Q: How does an antibody grip a site made largely of strands, where exposed backbone and small polar side chains lie among leucines and charged groups? The target is UPF0235 protein OFBG_01863 from Oxalobacter, and the binder is an Fv, numbered sequentially along each chain.

Target: MTKEWLSRTNAGYRIAVQVSPNAKKTEIVSSDGEALRIRLQAPPVDGKANEALVQFIAKKLRTPKRNVSITHGLSAKHKLLEIGLPDIPEEELEKQLLSS

Starting Fv: VH: QVQLVQSGAEVKKPGASVKVSCKASGYTFFSYNMHWVRQAPGQGLEWIGYINPGDGQTFYNQKFKNRVTMTRDTSTSTAYMELSRLRSEDTAVYYCARPGKYEDSDDDGFAIWGQGTTLTVSS VL: DIQMTQSPSSLSASVGDRVTITCKASQSLIVMFTYLLNWYQQKPGKAPKLLIYAASQLQSGVPSRFSGSGSGTDFTLTISPVQAEDFATYYCQQDWSTPFTFGAGTKLELK

Modelled complex:
Amino acid sequence: MTKEWLSRTNAGYRIAVQVSPNAKKTEIVSSDGEALRIRLQAPPVDGKANEALVQFIAKKLRTPKRNVSITHGLSAKHKLLEIGLPDIPEEELEKQLLSS
Amino acid sequence: QVQLVQSGAEVKKPGASVKVSCKASGYTFFSYNMHWVRQAPGQGLEWIGYINPGDGQTFYNQKFKNRVTMTRDTSTSTAYMELSRLRSEDTAVYYCARPGKYEDSDDDGFAIWGQGTTLTVSS
Amino acid sequence: DIQMTQSPSSLSASVGDRVTITCKASQSLIVMFTYLLNWYQQKPGKAPKLLIYAASQLQSGVPSRFSGSGSGTDFTLTISPVQAEDFATYYCQQDWSTPFTFGAGTKLELK
């Protein structure tokens, strides 16, 4: 299956996400579209939601936060994140992101 | 009015360091990554990296890793780029630049540029 | 790194001409229905000015004689008709992944 939200890059991977702040818990709510849809248990104040997103992705991938960055959409709900894990296979990355 | 105003021209000797400032006004400073781009005389544009002004997280072009440090001061809405161990090849105009964001555009290129800071590195 | 190959390196035109400048990326720049490819104009001694973002979107305040097109790896900036103030250097740039990279530039000169 083609995963439109996940792309290989030179430094690792890029993921497309769509965030919804003010959720009761942080979770991925869908992964079958062109973006990972993520609820964030964080206020919609810029900076706080972004920190929560980066922390959530870094935790899922068991990697330091410095390997996860928002390159586009810092003030928008549609965001692009770069993930600096060049050596992990794509299939394993997807498995780690989507596992509960 | 959205504006990026940079510090003035610098002349340095090889081996020195330079710190360029970029003061932002007219928008919410922490809402946009701040990028730095340089241009050597008669040459094209080269991306250096960016800083997220909200948390101070930085990402550098590997070409400049270990020589560049980007910081910001949120109380003055000012971004800084420091380049160390200068070489003659670092002679260039250095720009700060911010992505565009009107209404719904997440994919804007660099819509706002500082005026540039000329750095000359010579013996 | 994504390499951006821009052509021609220079061209001459008269006011009123239609000119095209091409940019080829070393890989596809697609994200969700758009292409992360931007075009800038630069005049001597001035900062670059954004003309086109997302391959085809005209930046606010830019005259409609500028247009962008293309998809995948192949992109074109078109100026029609060329005006006296359009003689400058033009750069394409990708922001699909870091490091963000620019083409080498195309200098548009008065014939």

A: It has to replace the water around polar groups with suitable partners while covering the nonpolar patches. The structures and binding changes described here are all predictions, not measurements. Each candidate is compared with the parent sequence, the best design up to that point.

Q: What does light-chain V31→Y + D95→S do, in CDR-L1 and CDR-L3?

A: It ranks lower and is dropped. In the parent, light-chain V31 rests against target R14 and L80, while light-chain D95 hydrogen-bonds to target H72. Tyrosine may crowd its neighbours, or serine may fall short of the histidine, but there is no reliable model of this complex to decide.

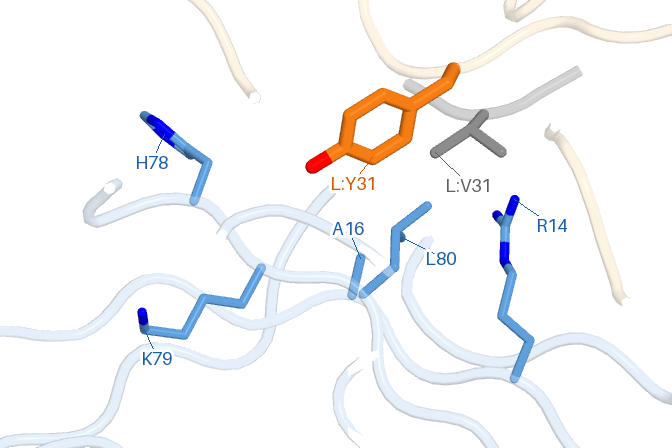
Light-chain V31→Y near target R14 and L80, with the old side chain gray, the new one orange and target residues blue. The close-ups each come from a single predicted structure, whose polar contacts are dashed; the description keeps to bonds found in a majority of the models.

Q: And heavy-chain Y50→T + F59→H, in CDR-H2?

A: The pair is predicted to be very damaging, so the parent stays. Heavy-chain Y50 hydrogen-bonds to target S69 and lies against T71, and heavy-chain F59 also covers that serine. Smaller side chains plausibly leave this strand exposed, though their placement is uncertain.

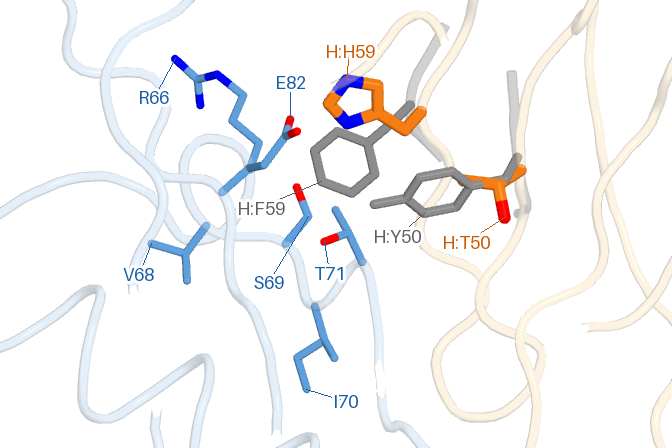
Heavy-chain Y50→T + F59→H beside target S69, I70 and T71.

Q: What about light-chain T98→H alone, in CDR-L3?

A: It ranks far lower and is set aside. The threonine fits against target E82 and hydrogen-bonds to it through both backbone and side chain. The candidate cannot be placed with confidence, but a bulky ring probably cannot reproduce that small hydroxyl's geometry.

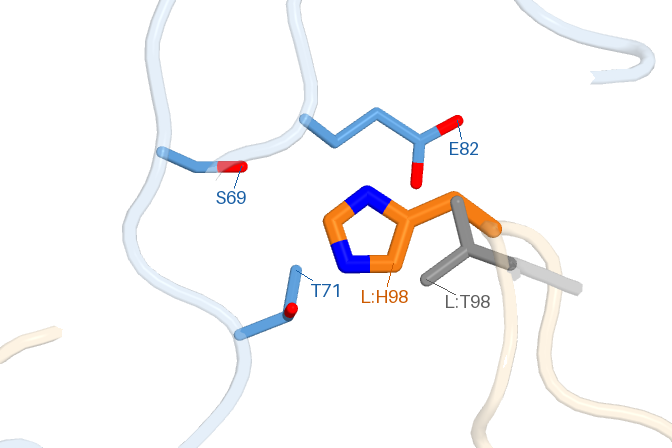
Light-chain T98→H with target S69, T71 and E82.

Q: How does heavy-chain N33→D + D106→T fare, in CDR-H1 and CDR-H3?

A: It is expected to reduce affinity sharply and is not kept. Heavy-chain N33 hydrogen-bonds to the backbone of target I70, whereas heavy-chain D106 only grazes target H72 and H78. Aspartate lacks asparagine's hydrogen-bond donor, a possible cause, but the changes come together and the binding arrangement is unresolved.

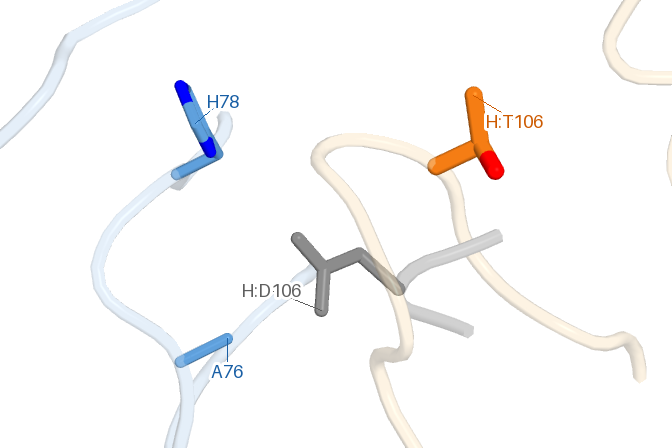
Heavy-chain D106→T near target A76 and H78, with the candidate overlaid on the parent's pose.

Q: What happens with light-chain M32→L, in CDR-L1?

A: It is predicted to be tolerated, ranking about level, and the parent stays. Methionine touches target A16 and E34, while leucine keeps only the E34 contact. A similarly sized nonpolar side chain seems to serve about as well.

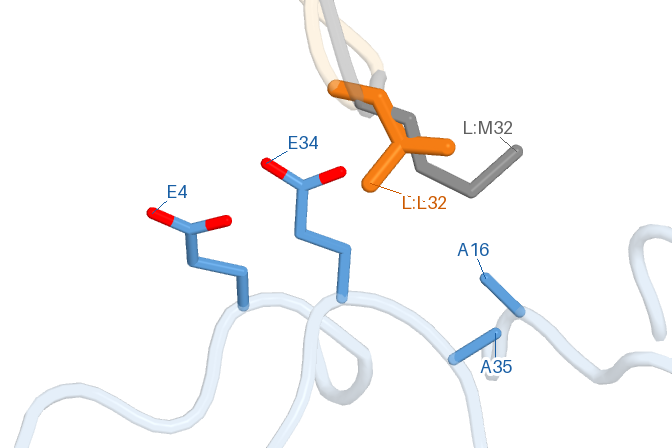
Light-chain M32→L beside target A16 and E34.

Q: And heavy-chain Y50→L + light-chain F33→I?

A: This ranks lower and is discarded. Leucine cannot make the tyrosine's hydrogen bond to target S69, and isoleucine leaves a nonpolar group where the CDR-L1 phenylalanine meets target E34. Without a dependable structure, neither change can be singled out.

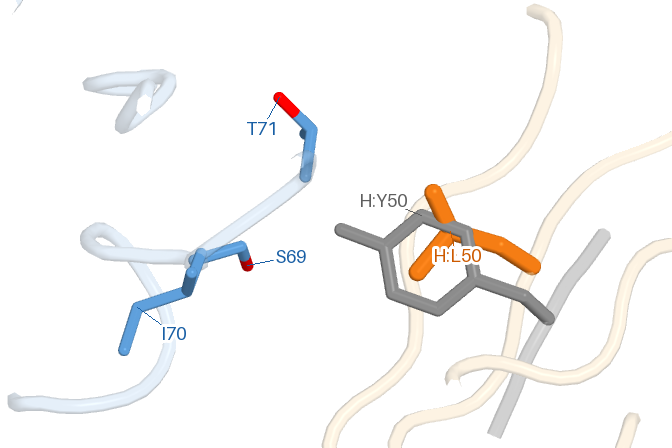
Heavy-chain Y50→L with target S69, I70 and T71.

Q: What does light-chain F33→R do?

A: It is expected to enhance affinity, and this candidate becomes the parent sequence. Phenylalanine merely leans on target E34, whereas arginine forms a salt bridge with it. The benefit may come from pairing the charges or from removing a greasy ring beside an acid. It comes despite heavy-chain F30 losing contact with target D46.

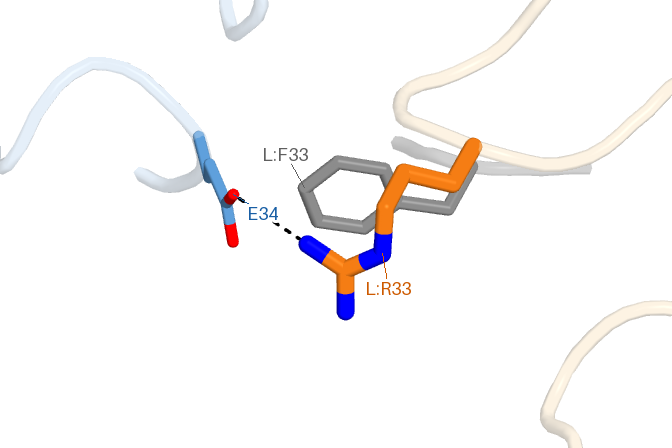
Light-chain F33→R next to target E34.

Q: How about heavy-chain D107→I, in CDR-H3, + light-chain R33→G?

A: The pair ranks higher, and both changes are carried forward. The aspartate only brushes target H72, and isoleucine brushes both H72 and L80. Glycine gives up the salt bridge to target E34, while light-chain M32 gains contact with target A16. These light contacts hardly explain the result. Trading a charge for a nonpolar group near target L80 may help, and the salt bridge is evidently dispensable in this combination.

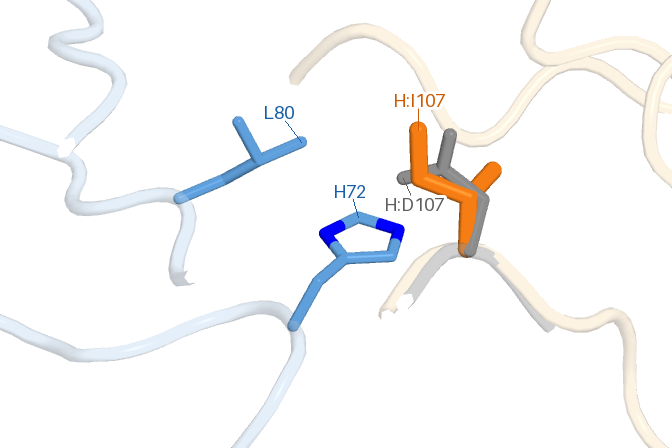
Heavy-chain D107→I near target H72 and L80.

Q: What follows from light-chain T98→I?

A: It is predicted to destabilize the complex greatly, so threonine stays. Isoleucine sits against target T71 and E82, but the hydrogen bonds to E82 disappear. Burying that carboxylate without a partner probably costs more than is recovered elsewhere, where heavy-chain F30 meets target D46 and light-chain W96 adds a backbone hydrogen bond with target R14.

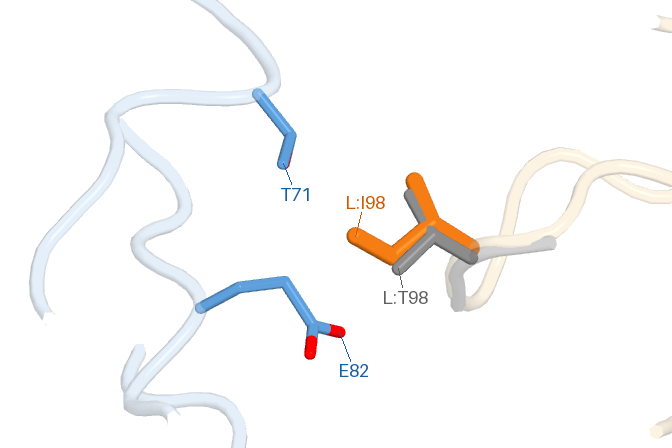
Light-chain T98→I beside target T71 and E82.

Q: And heavy-chain F59→Y + light-chain W96→Y?

A: That candidate ranks far lower and is rejected. In CDR-L3, tryptophan spreads across target S7, T9 and R14. Its replacement still lies against T9 but meets S7, R8 and R14 through hydrogen bonds. The heavy-chain tyrosine stays on target S69, leaves R66 and bonds to the V68 backbone. Other contacts shift too, including the loss of heavy-chain Q57's bond to the target K65 backbone. The new hydrogen bonds apparently do not repay what is lost.

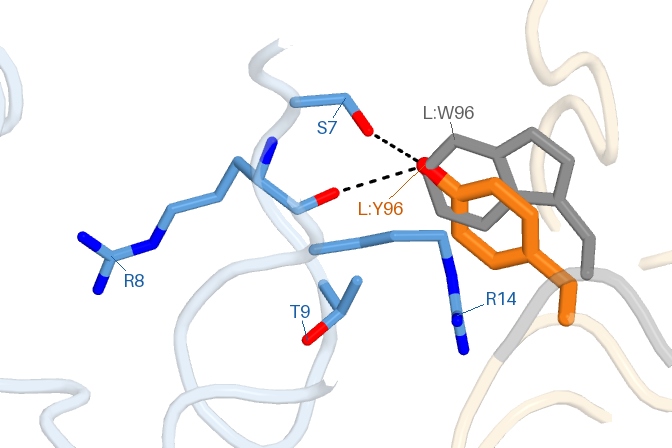
Light-chain W96→Y with target S7, R8, T9 and R14.

Q: What about heavy-chain N33→A?

A: A large drop in affinity is expected, and the parent is retained. Alanine cannot hydrogen-bond to the target I70 backbone and only skims L74. Nearby, heavy-chain Q57 replaces heavy-chain F59 against target S69. This single change suggests that the amide's bond to the strand is an important anchor.

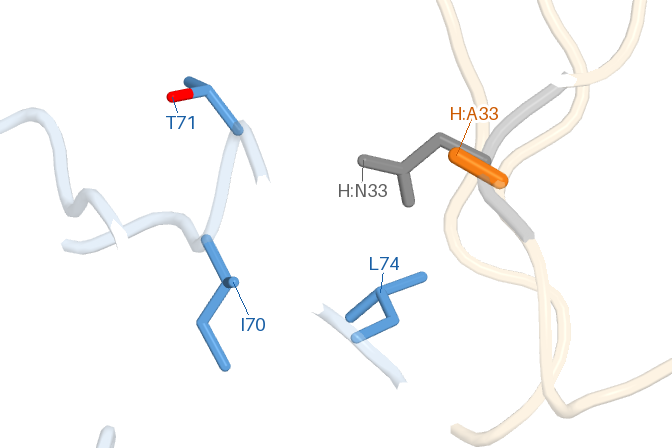
Heavy-chain N33→A near target I70, T71 and L74.

Q: How does heavy-chain Y50→M + light-chain T98→K compare?

A: It is predicted to be severely damaging and goes no further. Methionine keeps the contact with target T71 but loses the hydrogen bond to S69. Lysine bonds to that serine and retains the backbone bond with target E82, yet threonine's side-chain bond is gone and no salt bridge replaces it. Heavy-chain N52 also leaves target L74. Either change could be responsible.

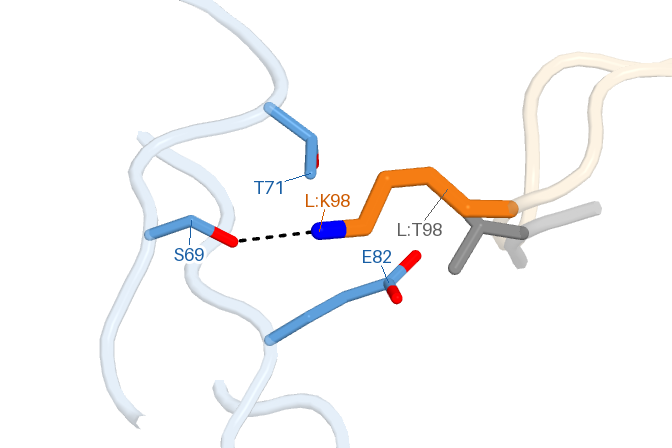
Light-chain T98→K beside target S69, T71 and E82.

Q: What does light-chain W96→Y do by itself?

A: It ranks far lower, so tryptophan remains. No trustworthy structure emerges, but this change is enough for a large predicted loss without heavy-chain F59→Y. The broad indole probably covers target S7, T9 and R14 in a way that a single ring cannot.

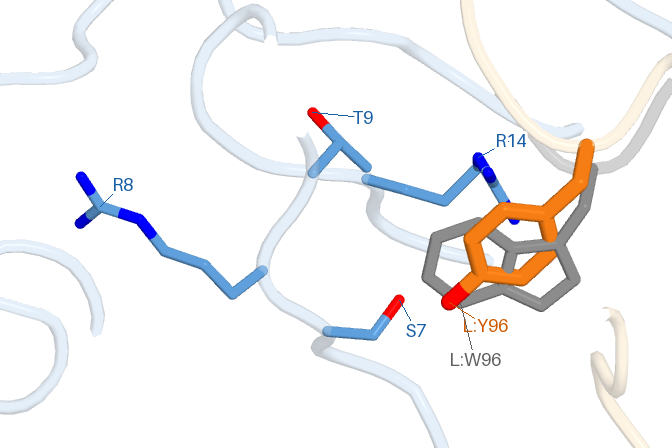
Light-chain W96→Y alone, near target S7, T9 and R14.

Q: And heavy-chain D108→G, in CDR-H3, + light-chain M32→L?

A: Together they are predicted to be advantageous, and both enter the parent sequence. Neither aspartate nor glycine contacts the target consistently, and leucine touches target A16 and E34 as methionine does. Heavy-chain N33 gains contact with target L74. Since the leucine is neutral in an earlier parent, glycine may be helping through loop shape or reduced charge, but no candidate isolates it.

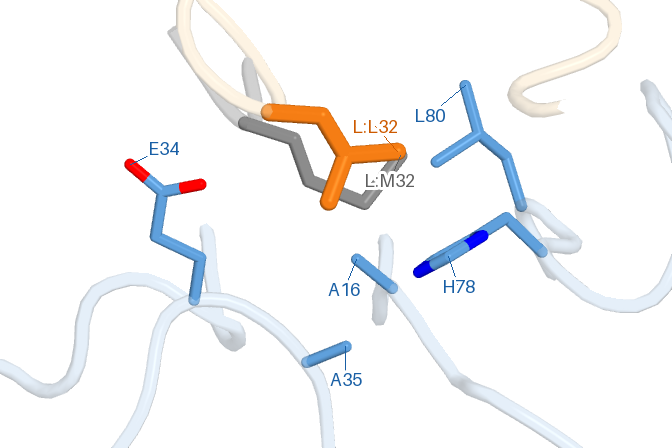
Light-chain M32→L with target A16, E34 and A35.

Q: What about heavy-chain Q57→H + D106→S?

A: It ranks about the same, and the parent stands. Glutamine's hydrogen bonds to the backbone of target K65 and V68 give way to histidine's contact with R66 and bond to S69. Serine touches target L80, where aspartate instead bonds to the G73 backbone. Among other shifts, heavy-chain Y50 loses its bond to target S69. Gains and losses seem to cancel.

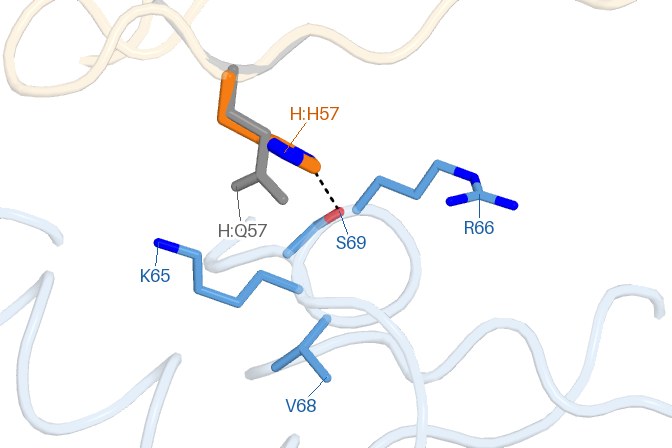
Heavy-chain Q57→H beside target K65, R66, V68 and S69.

Q: Which design ranks highest overall?

A: The one carrying heavy-chain D107→I + D108→G and light-chain M32→L + F33→G. It ranks far above the start, and its interface is predicted with confidence.

Its sequence: VH: QVQLVQSGAEVKKPGASVKVSCKASGYTFFSYNMHWVRQAPGQGLEWIGYINPGDGQTFYNQKFKNRVTMTRDTSTSTAYMELSRLRSEDTAVYYCARPGKYEDSDIGGFAIWGQGTTLTVSS VL: DIQMTQSPSSLSASVGDRVTITCKASQSLIVLGTYLLNWYQQKPGKAPKLLIYAASQLQSGVPSRFSGSGSGTDFTLTISPVQAEDFATYYCQQDWSTPFTFGAGTKLELK

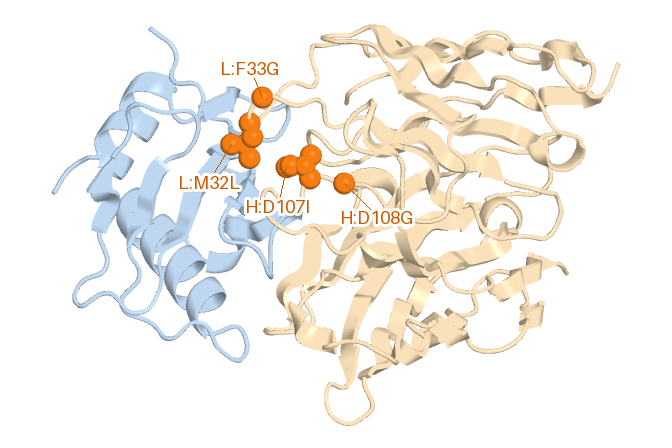
The whole final complex, with the target pale blue, the binder pale orange and side chains that differ from the start as orange spheres.

Q: So what does this target want from a binder?

A: The predictions favor closely fitted partners for its strands. The clearest are a small hydroxyl at light-chain T98 for target E82, an amide at heavy-chain N33 for the target I70 backbone, and a broad aromatic at light-chain W96 over target S7, T9 and R14. They also favor keeping heavy-chain Y50 against target S69 and T71, light-chain D95 at target H72, and a compact light-chain V31, although that evidence comes from paired changes.

There is more freedom elsewhere. Methionine or leucine suits light-chain position 32. Arginine outranks phenylalanine at light-chain 33, and glycine appears there in the best combination, alongside uncharged residues at heavy-chain 107 and 108. The predictions argue against enlarging the threonine or removing its hydroxyl, stripping the asparagine's amide, or shrinking the tryptophan, even when the replacement offers new contacts.